The target is large ribosomal subunit protein uL23 from the Patescibacteria group.

Target sequence: MLKILEPLMTEKSLNLASRGWYSFMVNREAKKREIAQRIGAQFKVHVTNVRTISVKGKTTRTGKKRLLKSASPWKKAMVHLKPNEKIDLFAVETPKK

Starting antibody Fv, with VH and VL each numbered sequentially: VH: EVQLVESGGGLIQPGGSLRLSCVVSGFTISDYAMSWIRQAPGKGLEWVSVILNDGSIMYADSVKGRFTISRDSSQNTLYLQMNSLRAEDTAVYYCARIRKSNNAWGQGTLVTVSS VL: DIQMTQSPSPLSASVGDRVTITCQASQDVFDLLNWYQQKPGKAPKLLIHDASSLEAGVPSRFSGSGSGTDFTFTISSLQPEDIATYYCQQRFGGTLTFGGGTKVEIK

All structures and binding outcomes described here are computational predictions, not measurements.

The first variant changes VH aspartate 54 to tryptophan and VL glutamine 27 to methionine, and is expected to enhance affinity greatly. VH Asp54, in CDR-H2, has no stable contact, whereas tryptophan lies against target Glu6, Pro7, Phe43 and Val92. A broad indole ring suits this largely nonpolar patch. VL position 27, in CDR-L1, only grazes target Leu14 and Ser18 with either side chain, so the tryptophan is the likelier source of the gain, although the pair is tested together. This variant becomes the template.

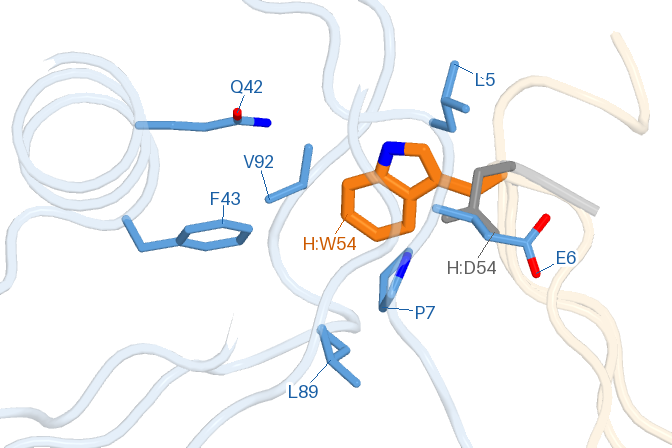
VH aspartate 54 to tryptophan near target Glu6, Pro7, Phe43 and Val92, with the old binder laid onto the new pose, the old side chain gray, the new one orange and target residues blue. The close-ups each come from a single predicted structure, whose polar contacts are dashed; some don't hold up in repeat predictions, and the text doesn't count them.

Changing VH leucine 52 to phenylalanine, VH isoleucine 57 to phenylalanine and VL phenylalanine 30 to tyrosine is expected to leave affinity about the same. VH Phe52 keeps the leucine's contacts with target Leu89 and Phe90 but drops Met9, and VH position 57 loses its faint touch on Met9. VL Tyr30 covers target Asn84, Glu85 and Lys86 just as phenylalanine does, suggesting that either ring serves. The template is unchanged.

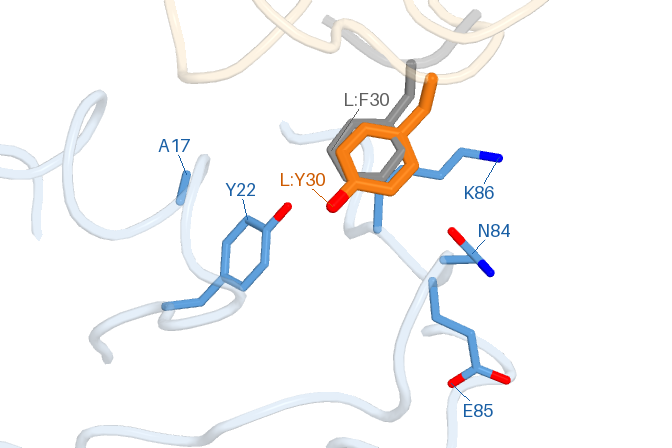
VL phenylalanine 30 to tyrosine, with target Asn84, Glu85 and Lys86.

A variant with VL aspartate 31 to methionine and VL leucine 32 to tyrosine is expected to reduce affinity sharply. In the template's CDR-L1, Asp31 forms a salt bridge with target Lys86, and Leu32 rests against target Lys86 and Asp88. Methionine cannot pair with a charge, and tyrosine may be too bulky here. The variant cannot be placed reliably on the target, so its contacts are unknown, and it is set aside.

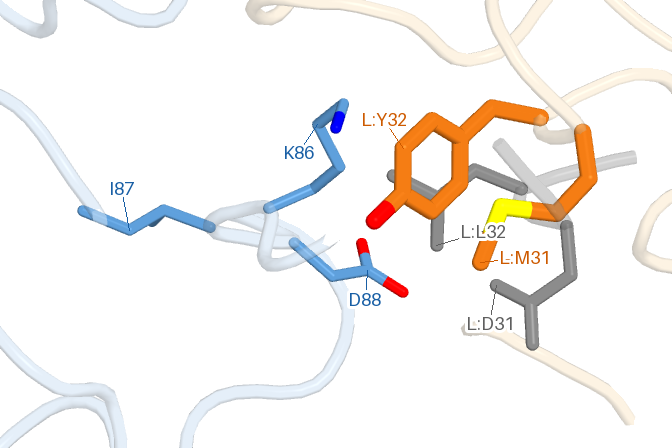
VL leucine 32 to tyrosine and aspartate 31 to methionine, with target Lys86, Ile87 and Asp88.

At the same positions, VL aspartate 31 to asparagine with VL leucine 32 to lysine is expected to hurt binding badly. Neutral VL Asn31 gives up the salt bridge to target Lys86. VL Lys32 makes a new one with target Asp88 but no longer touches Lys86. One ion pair apparently does not replace another, and both variants of this pair point to the value of holding Lys86. The template stays.

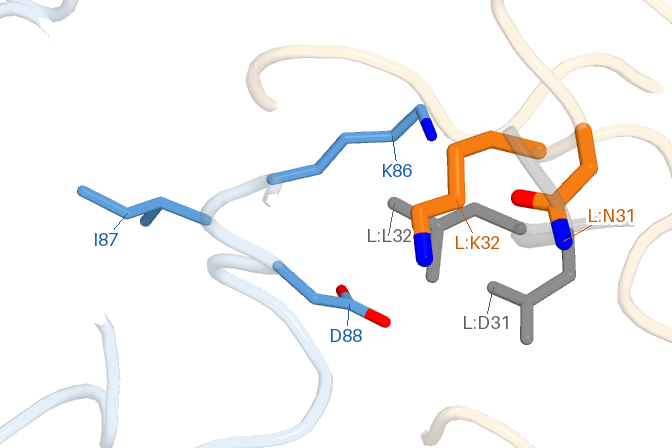
VL leucine 32 to lysine and aspartate 31 to asparagine, with target Lys86, Ile87 and Asp88.

Next come VH phenylalanine 27 to histidine, VL phenylalanine 30 to isoleucine and VL glycine 94 to leucine, which together are expected to reduce affinity. VH position 27 makes no lasting contact either way. VL Ile30 keeps target Lys86 but loses Asn84 and Glu85. In CDR-L3, Leu94 presses against target Met9, Leu89 and Phe90, which glycine only skims, but VH Val50 and Leu52 lose contacts with those same residues. The leucine may be displacing its neighbors, and none of the substitutions is kept.

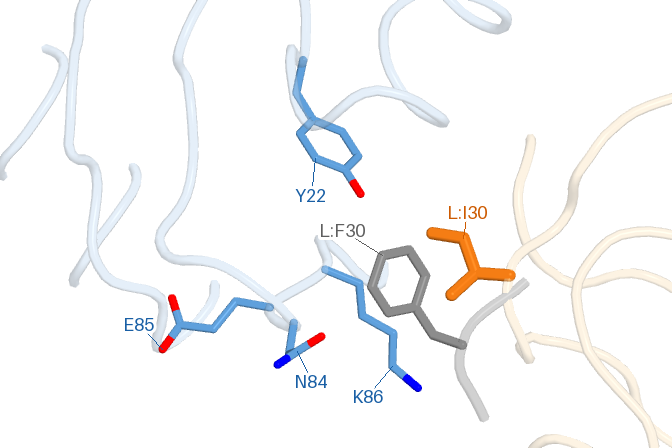
VL phenylalanine 30 to isoleucine, with target Asn84, Glu85 and Lys86.

Combining VH isoleucine 98 to alanine with VL phenylalanine 30 to glycine is expected to reduce affinity severely. Ala98, in CDR-H3, still meets target Phe90, though with less nonpolar surface to offer. VL Gly30 has no side chain to lay along target Asn84 to Lys86 and retains only a trace of contact with the lysine. Either truncation could be costly, and the template stands.

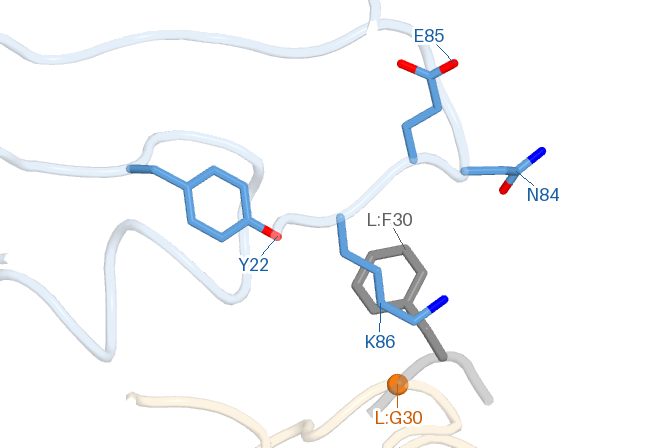
VL phenylalanine 30 to glycine, with target Asn84, Glu85 and Lys86.

The pairing of VH lysine 100 to arginine and VL phenylalanine 30 to leucine is expected to hurt. Lys100, in CDR-H3, sits against target Ala91, while arginine only brushes Asp88, Phe90 and Ala91. VL Leu30, like isoleucine, reaches target Lys86 but misses Asn84 and Glu85. Hydrophobicity alone seems insufficient there, and a flat ring may be needed to span the loop. Neither substitution is retained.

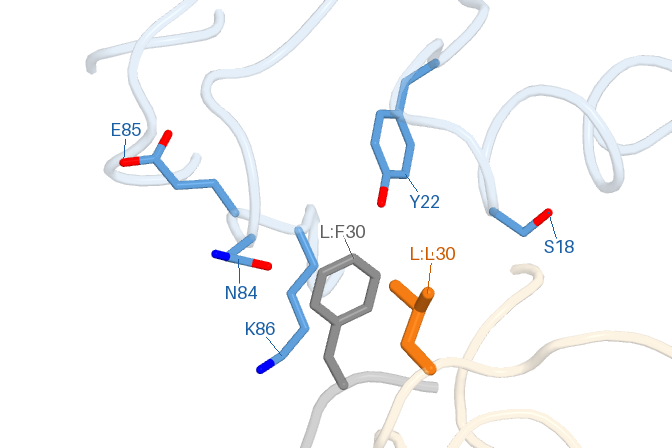
VL phenylalanine 30 to leucine, with target Asn84, Glu85 and Lys86.

With VH tryptophan 54 to glutamine and VH methionine 58 to lysine, the expected effect is reduced affinity. VH Gln54 trades the indole's broad contact for a light touch on target Leu5 and Pro7, and nearby VH Ser56 loses its hydrogen bond to the Pro7 backbone. VH Lys58 stays against target Met9 and adds a hydrogen bond to its backbone, which apparently does not make up the loss. The template remains.

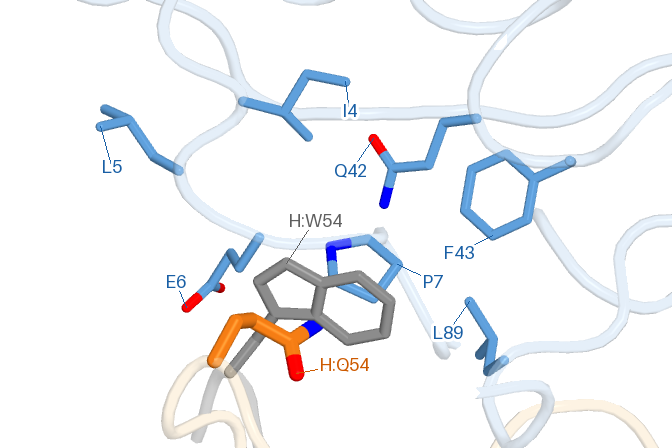
VH tryptophan 54 to glutamine, with target Leu5, Glu6, Pro7 and Phe43.

Substituting VH alanine 33 to glutamate and VH serine 56 to asparagine is expected to hurt greatly. In the template, Ala33 of CDR-H1 touches target Phe90, while VH Ser56 hydrogen-bonds to the target Pro7 backbone and meets Met9. Forcing a larger, charged side chain against Phe90 is a plausible cause, but no dependable pose emerges to check this. The variant is dropped.

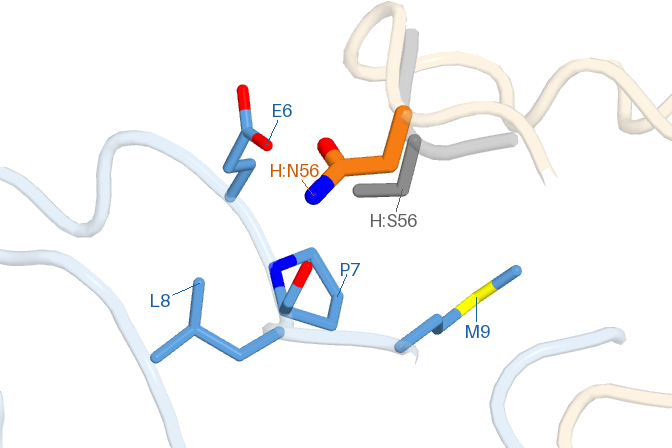
VH serine 56 to asparagine, with the variant laid onto the earlier design's pose beside target Glu6, Pro7, Leu8 and Met9.

Taken together, VH tryptophan 54 to aspartate, VH methionine 58 to alanine and VL glycine 93 to leucine are expected to reduce affinity. The restored VH Asp54 only skims target Leu5, Glu6 and Pro7, while VH Ala58 still meets Met9. Leu93, in CDR-L3, gains contact with target Leu14 and Tyr22, where glycine offers little. Losing the indole probably outweighs any benefit from this, and the template is kept.

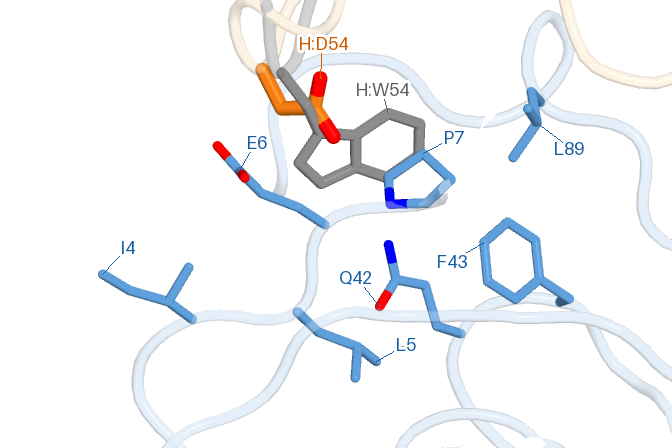
VH tryptophan 54 to aspartate, with target Leu5, Glu6, Pro7 and Phe43.

VH phenylalanine 27 to leucine, made alongside VL leucine 96 to asparagine, is expected to hurt. VH position 27 again stays clear of the target, and position 96 of CDR-L3 touches target Phe90 before and after. The contacts do not explain the result, though a polar amide may be a poorer partner for that ring. The variant is not adopted.

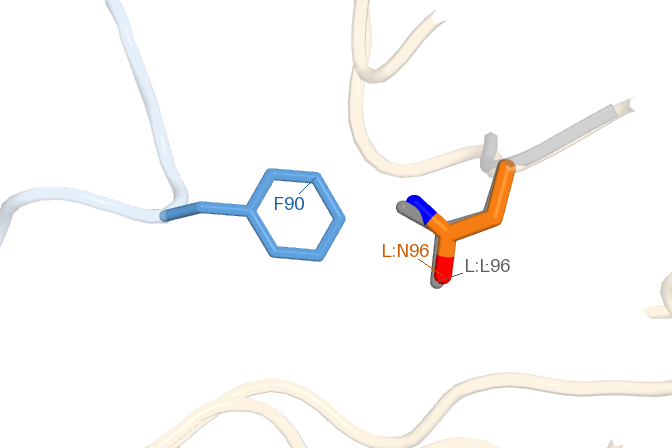
VL leucine 96 to asparagine, with target Phe90.

Changing VH tryptophan 54 to histidine and VL arginine 91 to methionine is expected to bring a large reduction in affinity. The smaller ring of VH His54 only grazes target Leu5. Met91, in CDR-L3, preserves the arginine's contact with target Phe90 but not its salt bridge to Asp88. VH Lys100 picks up a bridge to that aspartate, seemingly too little to offset both losses. The template holds.

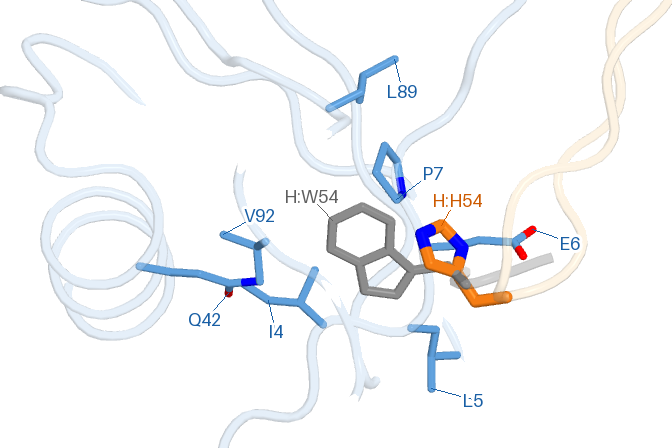
VH tryptophan 54 to histidine, with target Leu5, Glu6, Pro7 and Val92.

The combination of VH tyrosine 32 to asparagine, VH asparagine 53 to histidine and VL glycine 93 to tryptophan is expected to enhance affinity. VH Asn32 gives up the tyrosine's contact with target Glu93, and VH His53 loses a marginal touch on Val92 and Glu93. VL Trp93, however, settles among target Pro7, Met9, Leu14, Ala17, Tyr22, Ser23, Phe24, Ile87 and Leu89, and hydrogen-bonds to Ser13. It appears to fill a mostly hydrophobic pocket between helix, strands and loop that glycine leaves empty. This is the likeliest explanation, though it is not tested alone, and all three substitutions enter the template.

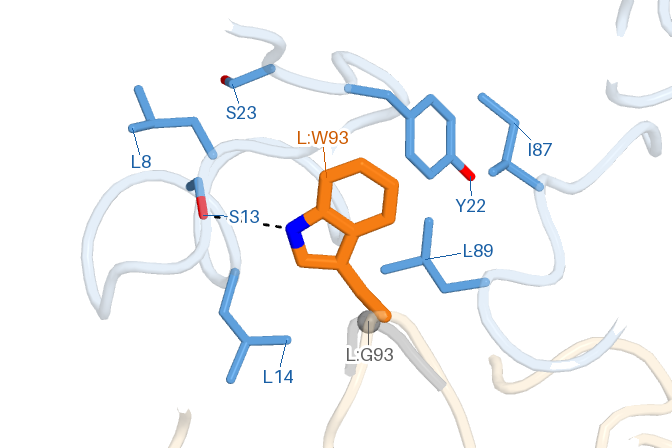
VL glycine 93 to tryptophan, with target Ser13, Leu14, Tyr22, Ile87 and Leu89.

From this template, VL phenylalanine 30 to leucine with VL tryptophan 93 to threonine is expected to reduce affinity. VL Thr93 reaches only target Met9 and Leu14, vacating most of the pocket and losing the bond to Ser13. VL Leu30 again lets go of target Asn84 and Glu85. Both losses may contribute, and the template keeps both rings.

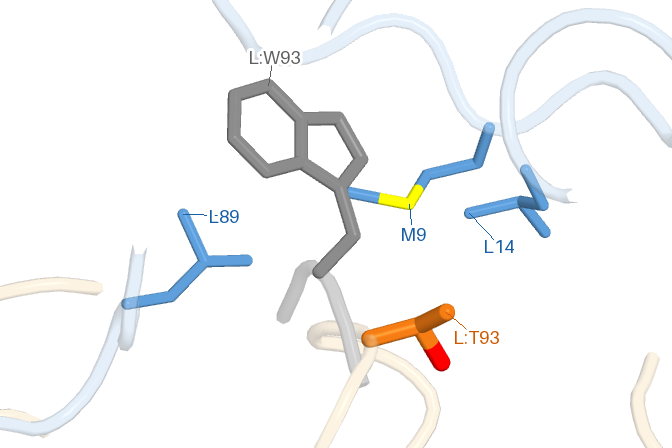
VL tryptophan 93 to threonine, with the old binder laid onto the new pose near target Met9, Leu14 and Leu89.

A variant carrying VL leucine 32 to valine and VL phenylalanine 92 to lysine is expected to hurt considerably. The shorter VL Val32 keeps target Lys86 but falls short of Asp88. Phe92, in CDR-L3, covers target Leu14, Ala17 and Tyr22, whereas lysine retains only Ala17, with a hydrogen bond to its backbone. A charged chain is probably a poor match for that nonpolar surface. VH Lys100 also loses its salt bridge to target Asp88, and the variant is discarded.

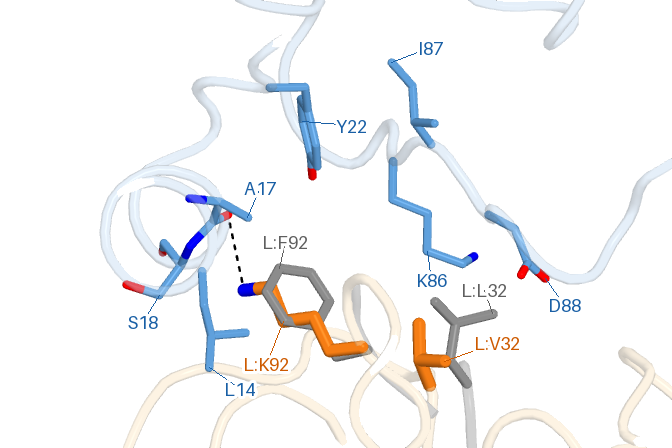
VL phenylalanine 92 to lysine and leucine 32 to valine, with target Leu14, Ala17, Tyr22, Lys86 and Asp88.

Little change in affinity is expected from VL methionine 27 to asparagine and VL leucine 96 to isoleucine. The methionine's contact with target Ser18 fades with asparagine, while VL Ile96 meets target Phe90 as leucine does. Unlike the earlier asparagine at position 96, isoleucine preserves a hydrocarbon surface, which may be why it is tolerated. The template is left as it is.

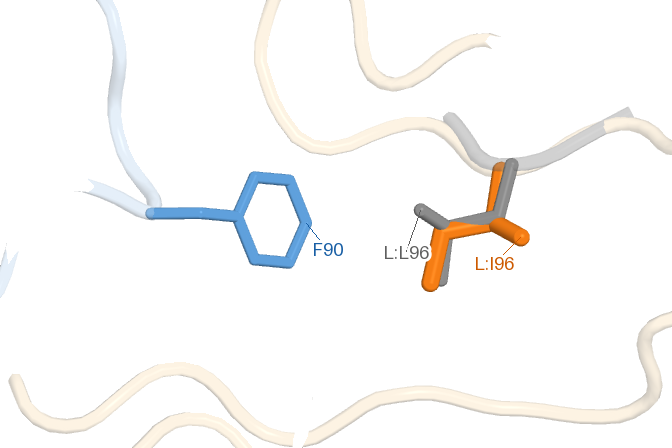
VL leucine 96 to isoleucine, with target Phe90.

Together, VH serine 56 to isoleucine and VL methionine 27 to tryptophan are expected to reduce affinity. VH Ile56 lies against target Glu6, Pro7 and Met9 but lacks the hydroxyl, and the hydrogen bond to the Pro7 backbone disappears. VL Trp27 adds target Leu14 to the Ser18 contact, while VH Leu52 and Met58 lose target Met9 and Thr10, respectively. The added bulk may not repay these losses, and neither substitution is carried forward.

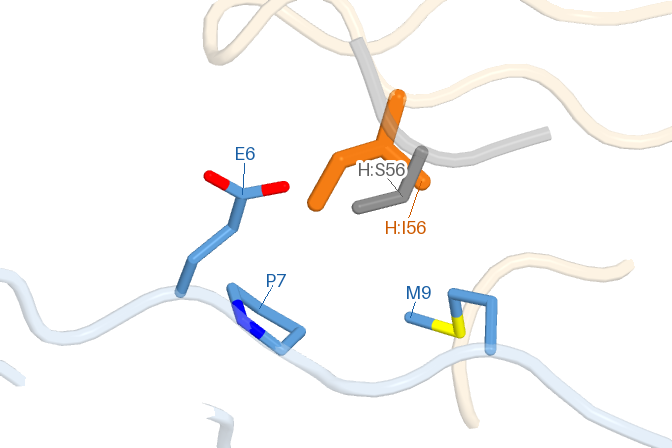
VH serine 56 to isoleucine, with target Glu6, Pro7 and Met9.

VL methionine 27 to glutamine with VL glycine 94 to serine is expected to help. VL Gln27, the starting residue, has only a fleeting contact with target Ser18. VL Ser94 firms up glycine's faint contact with target Met9, and VH Met58 gains contact with Glu11. Serine may be small enough to fit where leucine seemed to crowd its neighbors, though these modest changes explain the result only in part. The variant becomes the template.

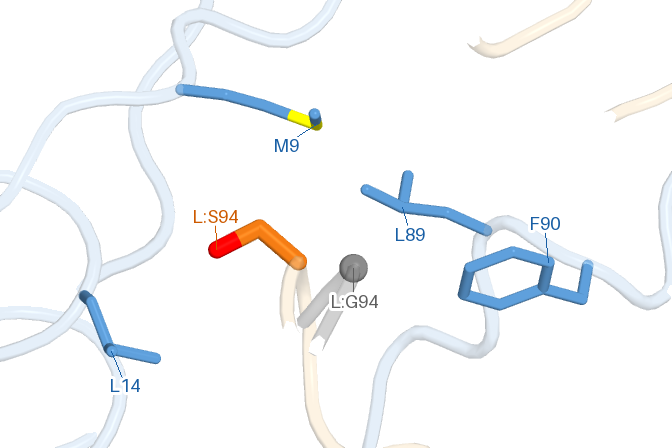
VL glycine 94 to serine, with target Met9, Leu14, Leu89 and Phe90.

That template is the best design overall, with a confidently modelled interface and greatly enhanced predicted affinity relative to the start. It carries the substitutions VH Asn32, His53 and Trp54 and VL Trp93 and Ser94.

Its sequence is: VH: EVQLVESGGGLIQPGGSLRLSCVVSGFTISDNAMSWIRQAPGKGLEWVSVILHWGSIMYADSVKGRFTISRDSSQNTLYLQMNSLRAEDTAVYYCARIRKSNNAWGQGTLVTVSS VL: DIQMTQSPSPLSASVGDRVTITCQASQDVFDLLNWYQQKPGKAPKLLIHDASSLEAGVPSRFSGSGSGTDFTFTISSLQPEDIATYYCQQRFWSTLTFGGGTKVEIK

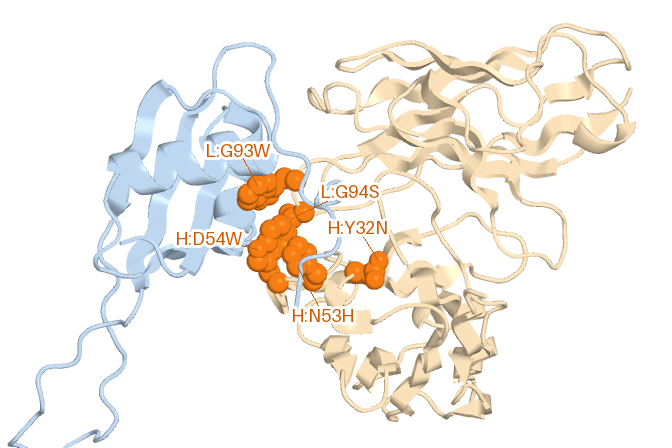
The whole final complex, with the target pale blue, the binder pale orange and the side chains that differ from the start as orange spheres.

For this target, the predictions favor large aromatic side chains at two sites: VH Trp54 on the patch around target Pro7, Phe43 and Val92, and VL Trp93 in the pocket lined by target Leu14, Tyr22, Phe24, Ile87 and Leu89. They also favor phenylalanine at VL 92 beside the target helix, and phenylalanine or tyrosine at VL 30 along target Asn84 to Lys86. Target Phe90 is best surrounded by nonpolar side chains, namely VH Ala33, Val50, Leu52 and Ile98, with leucine or isoleucine at VL 96.

The favored polar contacts pair VL Asp31 with target Lys86, and VL Arg91 and VH Lys100 with target Asp88, while VL Leu32 touches both target residues. Small serines suit VH 56, by the target Pro7 backbone, and VL 94, by target Met9. The predictions argue against shrinking the aromatic anchors, neutralizing the salt bridges, putting glutamate or asparagine against Phe90, or enlarging the serines. Because every variant combines substitutions, each of these preferences remains an inference.